The starting design was a nanobody (VHH) directed against a bacterial HD-GYP domain-containing protein. Structures and binding effects alike were predicted by computation, not measured. Residues are numbered sequentially along each chain, without an antibody numbering scheme.

Target sequence: MEVERTLFRKYVVHSLNDLKSRCNYLFSHCLNVSNITVSIGKRLDNGQVELNALELAGILHDIGKTRICSEILNKTGELTSDEWQTIKRHPEIGYVMLVNIEGMSKIAEGILFHHEQYDGSGYPLGLKGGQIPLFSRIIAVADAYDAMTANRPYRKKMTSKAAIEELIRCSGRQFDPEIVKVFLQAYNNHEIMYTM

Starting binder: QVQLVETGGGLVQPGGSLRLSCAASGFNFEISGMGWARQVPGKGLEWVSYINYRGTTSYQDSVKGRFTISRDNAKSTVYLQMNSLKPEDTAVYYCATERYYAFEGYPEYSWGQGTQVTVSS

Co-folded model of the target and the binder:
Amino acid sequence: MEVERTLFRKYVVHSLNDLKSRCNYLFSHCLNVSNITVSIGKRLDNGQVELNALELAGILHDIGKTRICSEILNKTGELTSDEWQTIKRHPEIGYVMLVNIEGMSKIAEGILFHHEQYDGSGYPLGLKGGQIPLFSRIIAVADAYDAMTANRPYRKKMTSKAAIEELIRCSGRQFDPEIVKVFLQAYNNHEIMYTM
Amino acid sequence: QVQLVETGGGLVQPGGSLRLSCAASGFNFEISGMGWARQVPGKGLEWVSYINYRGTTSYQDSVKGRFTISRDNAKSTVYLQMNSLKPEDTAVYYCATERYYAFEGYPEYSWGQGTQVTVSS
């Protein structure tokens, strides 16, 4: 048990360092998403949300990008169709990297579906509404918020107010309305740490 | 420069039909999601219909069965066919696009100027 935890911790640290070396923004992005997902999870019924597993799912949600070439990952403009198809594999790649590790199946499932959209228009399977795992629905909101508010050299960040307006606008279409509601409660209660 | 230009709005009697068009330019249309939202007078903005890059569609419940979204990638145009119009469909209708970047998490949304639809009793 202790040896397995030590080997797993080393694997996670190595994988995160690989992400950081491949793209400057992914490391901080994964940490921010993890913090936001935990803030959301704390406000949900704790009997249904394993916060330690949710924290780890947030940290690892983009781990599959370690298998995508740096040229595509670091592209600053709009993607071609082929590049988009390549990027879209990262949830499945991340799932495969984690699913056979003992105790990681729920986390791996959460990562596999974190780009599913609540209305069924997402990927990889087009799951709709409650078919999408809870971890995936939480990660989707956290991921979008960080992506809109983080500094990047080739994209102007949005204000927190503007990002919140986008989350509300997309509620029920892209995002689970209940998760958006809980995020807003956490935000209004100053539980989303980095906003100014 | 992303441009979205809506046309086809106007005044119509209850039970009538309109077809909205949105001509798009300045981005890779074929990998983008496209949609329609509406601003109802005195109320907030609400989504109406969405079509992803593969042609998968979704609709707000109040318009399902009456409205049809479609896209023509060769013309970089998205359409909203609105049948059996009701007074409560009166709104400014906006075309929107989802555009994707390599460092994803959230697509960038862009909006058109809107077109007025009025269903007069």

The binder's CDR3 spread across the target: Arg99 paired with target Glu78, Tyr100 lay against Trp84, Phe103 against Tyr25, and Tyr106 reached Met148 and Glu166. Binder Glu98 and Tyr109 converged on target Arg173. CDR2 met the target's Asp119–Ser121 loop and Lys88, CDR1 touched the region from Leu79 to Trp84, and framework residues rested on Arg169 and Arg173. Each trial edited the best design so far, called the incumbent.

## Trial 1: Y100S

Carrying Y100S in CDR3, the binder was predicted to bind far worse than the incumbent. Binder Tyr100 had packed against Trp84 on a target helix, and the serine variant had no reliable pose. Serine offers little surface to an indole ring, so the position probably needed a larger side chain.

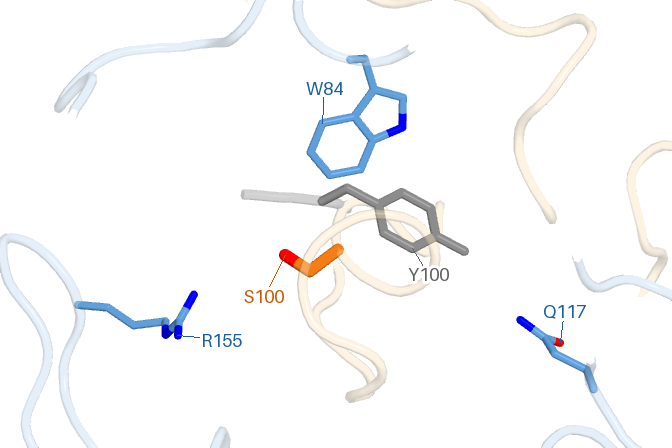
Y100S near target Trp84, Gln117 and Arg155, with the old side chain in gray, the new one in orange and target residues in blue. These views use one predicted model apiece and draw its polar contacts as dashes; the text counts only contacts that most of the models share.

## Trial 2: E98T

According to the structural model, E98T in CDR3 decreased binding. Binder Glu98 had formed a salt bridge with target Arg173. Threonine is shorter and uncharged, which may explain the loss, although the variant could not be placed with enough confidence to show its contacts.

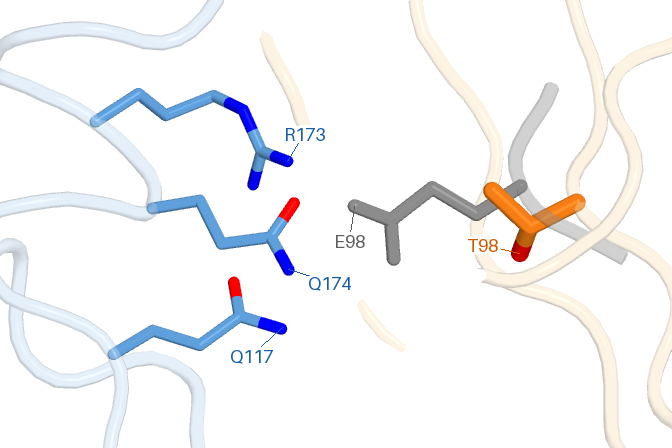
E98T with target Gln117, Arg173 and Gln174.

## Trial 3: N52Q

In this model, N52Q in CDR2 appeared to leave the binder far worse at binding the target. Binder Asn52 had nestled against target Ser121 and hydrogen-bonded to its backbone. No dependable pose emerged with glutamine. The amide was retained, so the extra methylene probably disturbed a fit that depended on length.

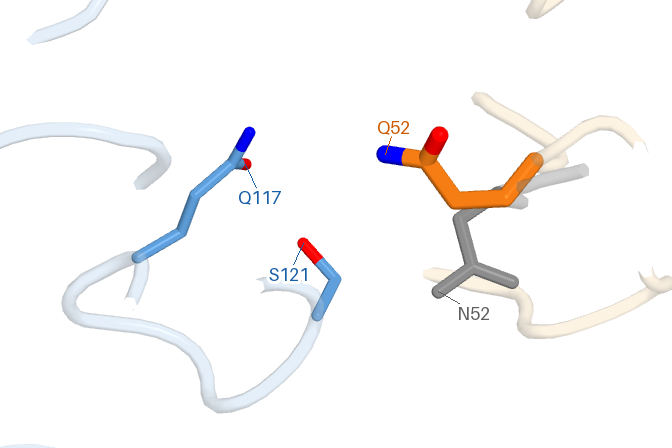
N52Q beside target Gln117 and Ser121.

## Trial 4: Y50N

With Y50N in CDR2, predicted binding fell far below that of the incumbent. Binder Tyr50 had lain against both Ser121 and Arg173 of the target, whereas the variant's placement was uncertain. A small amide is unlikely to span those two loops as an aromatic ring can.

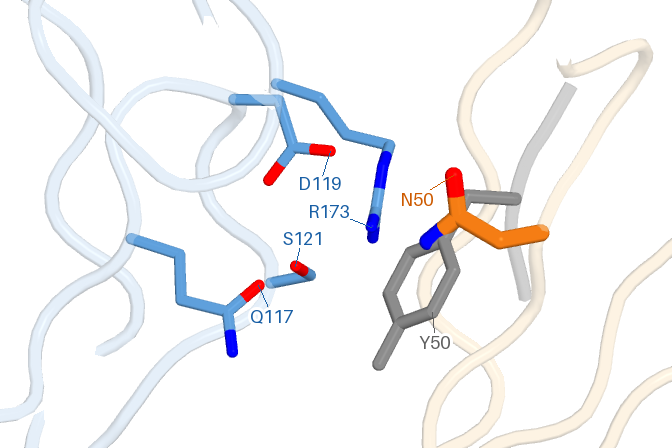
Y50N among target Gln117, Asp119, Ser121 and Arg173.

## Trial 5: E104W

The model indicated that E104W in CDR3 probably decreased binding. Binder Glu104 had only grazed target Lys65 and Ala147, while tryptophan packed against Arg152 and Pro153. Binder Phe103 also gained contact with target Cys23, and binder Glu108 formed a salt bridge with Arg155. These added contacts did not explain the likely decline.

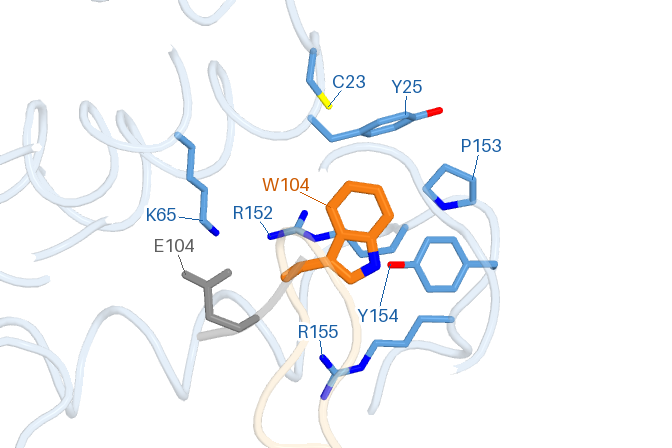
E104W with target Lys65, Arg152, Pro153 and neighbouring residues.

## Trial 6: Y109W

In the model, Y109W in CDR3 appeared to make the binder better at binding the target, and the variant became the incumbent. Binder Tyr109 had hydrogen-bonded to target Arg173 and Gln174; tryptophan merely brushed Arg173, and the salt bridge from binder Glu98 disappeared. However, the backbones of binder Leu45, Tyr100 and Phe103 gained hydrogen bonds to target Arg169, Leu79 and Tyr154, respectively. The benefit may therefore have come from the binder settling differently, more than from the indole's own contacts.

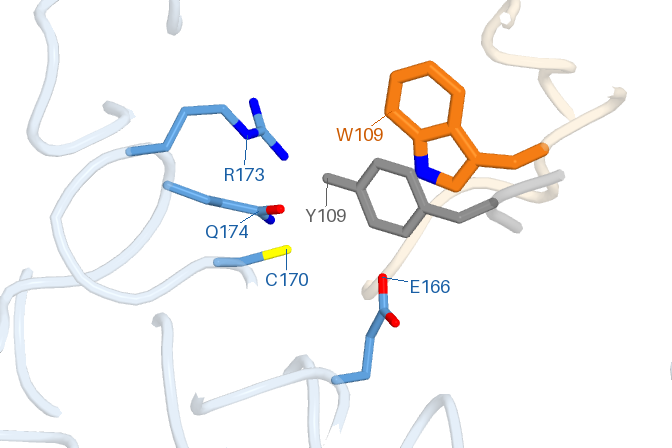
Y109W near target Glu166, Cys170, Arg173 and Gln174.

## Trial 7: Y100S

Carrying Y100S on the Trp109 background, the binder was predicted to bind far worse than the incumbent. Like tyrosine, serine touched target Trp84 and made a backbone hydrogen bond with Leu79. Elsewhere, binder Tyr101 and Phe103 lost packing and a backbone hydrogen bond, respectively, with target Tyr154, and binder Leu45 lost its bond to Arg169. As in trial 1, a small side chain seemed inadequate, perhaps because it covered too little of Trp84.

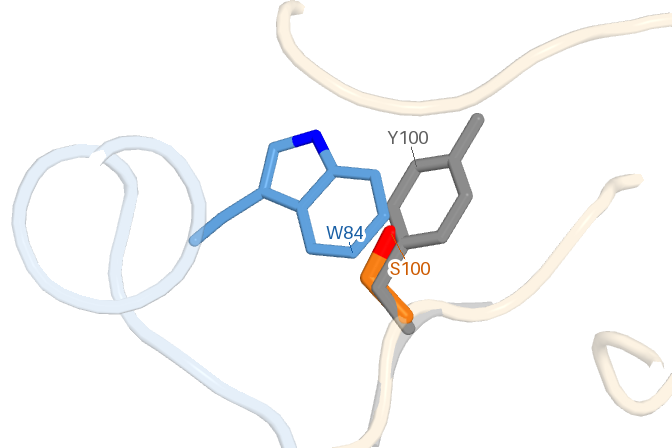
Y100S beside target Trp84.

## Trial 8: F103E

According to the structural model, F103E in CDR3 weakened binding. Binder Phe103 had packed against target Cys23, Tyr25, Arg152 and Tyr154. Glutamate stayed against the latter pair and formed a salt bridge with Arg152, but gave up Cys23, Tyr25 and the backbone hydrogen bond to Arg152. In the framework, Trp111 gained packing on target Arg169 while Leu45 lost its bond there. The new charge pair apparently could not replace the ring's broad nonpolar contact.

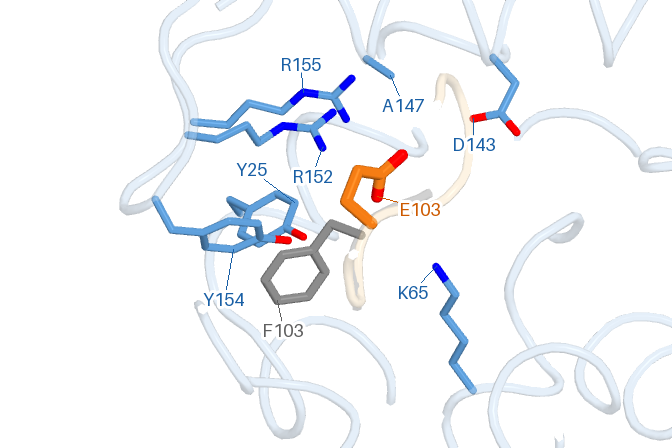
F103E with target Tyr25, Arg152, Tyr154 and surrounding residues.

## Trial 9: Y100R

In this model, Y100R appeared to leave the binder no better or worse at binding the target, and it was not retained. Arginine preserved the packing on target Trp84 and the backbone bond with Leu79. Binder Tyr101 and Phe103 lost the same Tyr154 contacts as in trial 7, and binder Glu104 left Trp84. Those Tyr154 losses alone were thus unlikely to explain the serine result, and arginine's long side chain plausibly stood in for the ring.

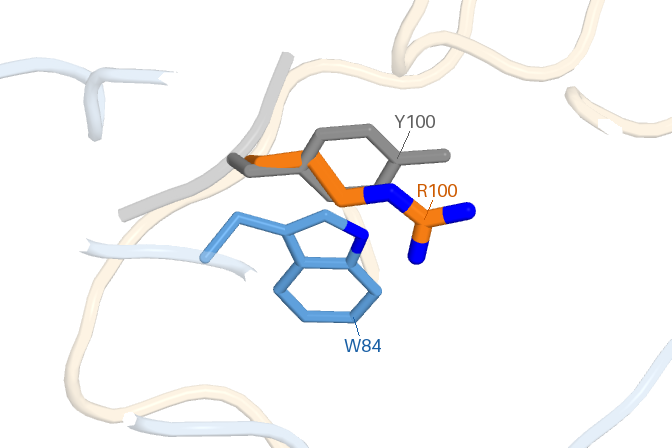
Y100R beside target Trp84.

## Trial 10: R99A

With R99A in CDR3, the binder was expected to bind far worse than the incumbent. Binder Arg99 had packed against target Glu78 and formed a salt bridge with it. Alanine removed both the charge and the reach, either of which could have mattered, and no trustworthy pose was obtained.

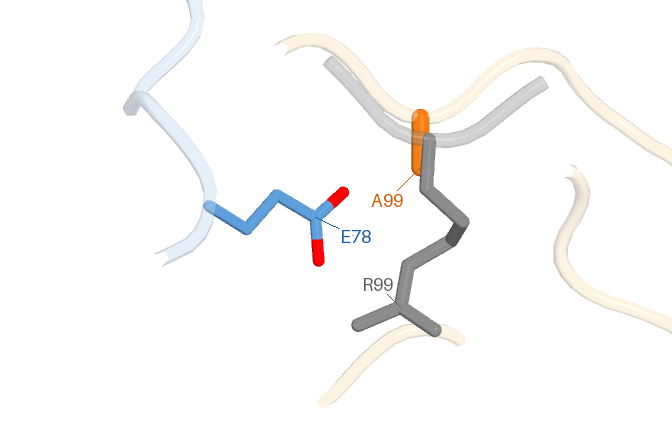
R99A near target Glu78.

## Trial 11: S58T

S58T in CDR2 decreased modelled binding to the target. Both serine and threonine touched target Asp119 and hydrogen-bonded to it, so the contacts did not account for the difference. The added methyl group may have fitted poorly beside this loop.

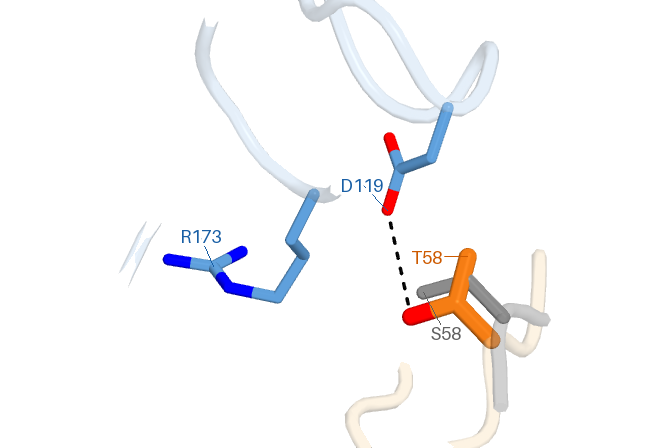
S58T with target Asp119 and Arg173.

## Trial 12: R54G

In the model, R54G in CDR2 appeared to leave the binder worse at binding the target. Neither Arg54 in the incumbent nor the glycine held a persistent target contact. Binder Arg99 lost packing on target Glu78, binder Glu104 left Trp84, and Leu45 lost its bond to target Arg169, which Trp111 now touched. The effect seemed indirect, possibly arising from a more flexible CDR2.

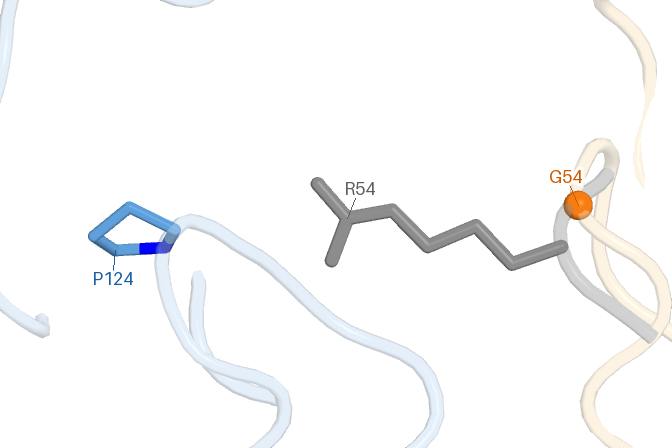
R54G near target Pro124.

## Trial 13: W109R

Carrying W109R, the binder was predicted to bind better than the incumbent, which it replaced. Where tryptophan had scarcely met target Arg173, arginine formed a salt bridge with Glu166 on a target helix. That pairing presumably outweighed the nearby like charge of Arg173. Binder Asn28 gained a backbone hydrogen bond to target Glu78, and binder Ile31 and Leu45 gained packing on Leu79 and Arg169, respectively. Meanwhile, binder Arg99 lost its packing and salt bridge with Glu78, and Tyr100 lost its backbone bond with Leu79.

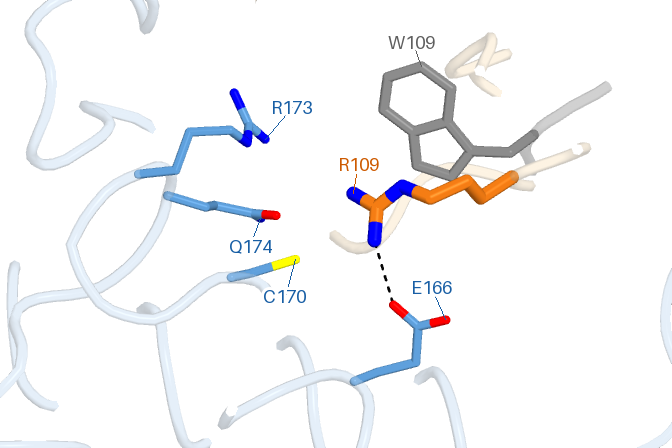
W109R among target Glu166, Cys170, Arg173 and Gln174.

## Trial 14: Y100R

According to the structural model, Y100R on the Arg109 background increased binding, and it was carried forward. Tyrosine had packed on target Trp84; arginine packed on both Trp84 and Leu79 and restored the backbone bond with Leu79. Binder Arg99 returned to target Glu78, and binder Glu104 gained packing on Ile87 and a hydrogen bond to Tyr123, although binder Tyr106 left Ala144 and Phe175. The same edit had been neutral in trial 9. Its value here may have lain in recovering contacts that W109R had loosened.

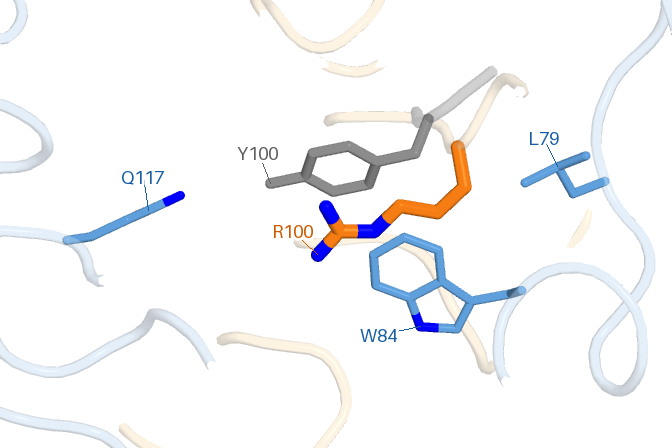
Y100R with target Leu79, Trp84 and Gln117.

## Trial 15: R99S

In this model, R99S appeared to leave the binder far worse at binding the target. Serine touched target Glu78, as arginine had, and binder Tyr106 regained Ala144, so the contacts gave no clear reason. Together with R99A, the result suggested a need for length or positive charge near Glu78, even when the incumbent showed no salt bridge there.

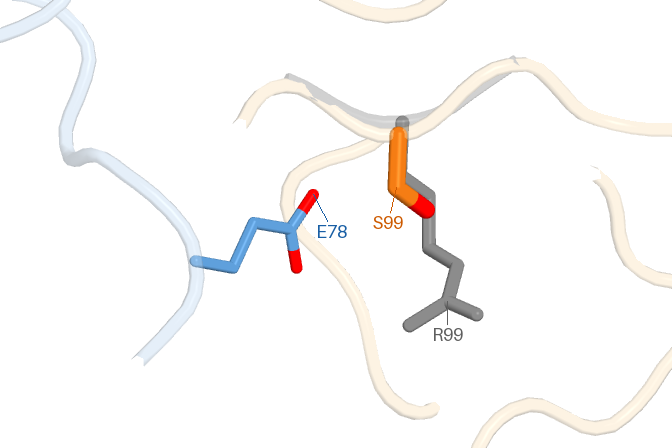
R99S beside target Glu78.

## Trial 16: Y101F

Carrying Y101F in CDR3, the binder was predicted to bind much like the incumbent, which was kept. Phenylalanine retained the packing on target Gly77 and Glu78 but not on Tyr154, and binder Glu104 lost contact with Ile87. The tyrosine hydroxyl therefore seemed dispensable.

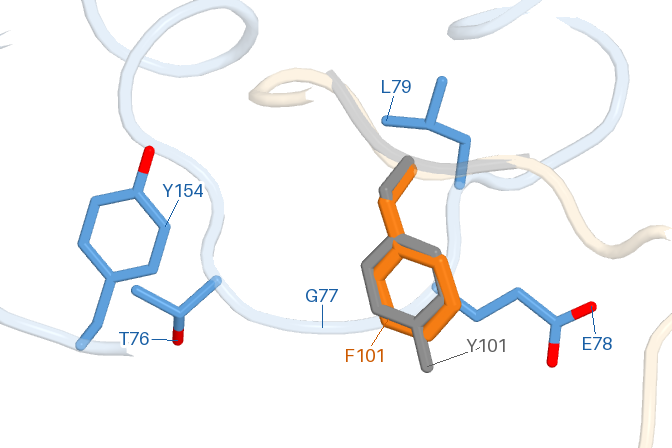
Y101F with target Gly77, Glu78, Tyr154 and nearby residues.

## Trial 17: E30R

E30R in CDR1 left modelled binding essentially unaffected and was not adopted. Binder Glu30 had hydrogen-bonded to target Ser81, whereas arginine found no lasting partner. Binder Trp47 also lost packing on target Arg169 and Cys170, and binder Glu108 on Arg155. Tolerance of a charge reversal suggested that position 30 contributed little.

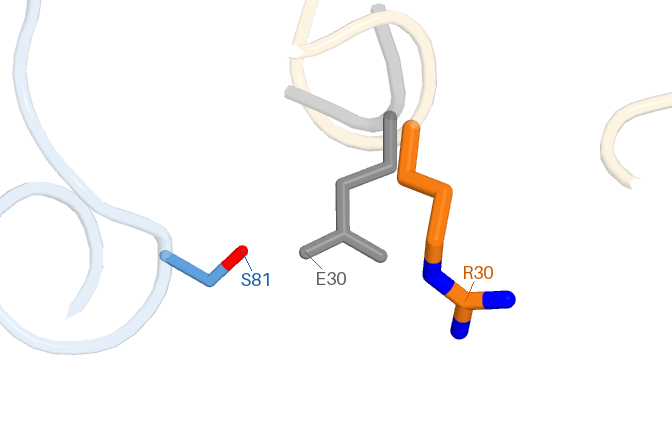
E30R near target Ser81.

## Final design and target preferences

The best design came from trial 14 and differed from the start by Y100R/Y109R, with position 109 having passed through tryptophan. It was predicted to bind far better than the starting design, and its interface was modelled with confidence.

Final binder: QVQLVETGGGLVQPGGSLRLSCAASGFNFEISGMGWARQVPGKGLEWVSYINYRGTTSYQDSVKGRFTISRDNAKSTVYLQMNSLKPEDTAVYYCATERRYAFEGYPERSWGQGTQVTVSS

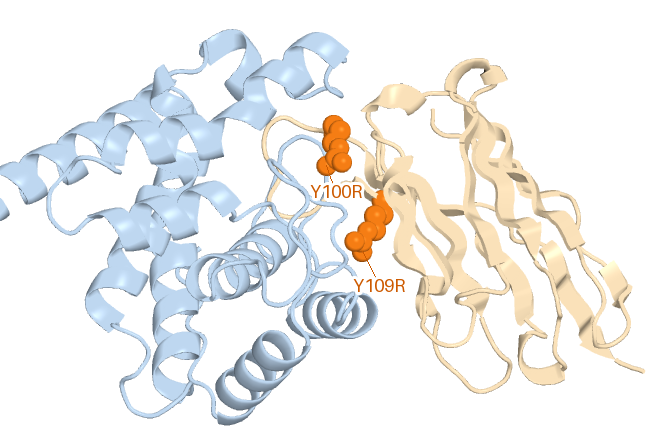
The final complex, with the target in pale blue, the binder in pale orange and the side chains that differ from the start as orange spheres.

The predictions favored long or aromatic side chains at the main CDR3 contacts. Arginine suited binder position 109, where it paired with target Glu166 and hydrogen-bonded to Gln174, and position 99, beside Glu78. Position 100 called for a large side chain against target Trp84, with arginine surpassing tyrosine only once Arg109 was present. Phenylalanine was preferred to glutamate at 103, where it finally lay against target Leu26, His29 and Arg152, and glutamate to threonine at 98, opposite Arg173. Position 101 accepted tyrosine or phenylalanine, and position 30 tolerated either charge.

In CDR2, the predictions favored keeping the original fit to the target's Asp119–Ser121 loop: the ring of Tyr50, the short amide of Asn52 and the small hydroxyl side chain of Ser58. They argued against enlarging residues 52 or 58, shrinking 50, 99 or 100, and placing glycine at 54 or, less certainly, tryptophan at 104.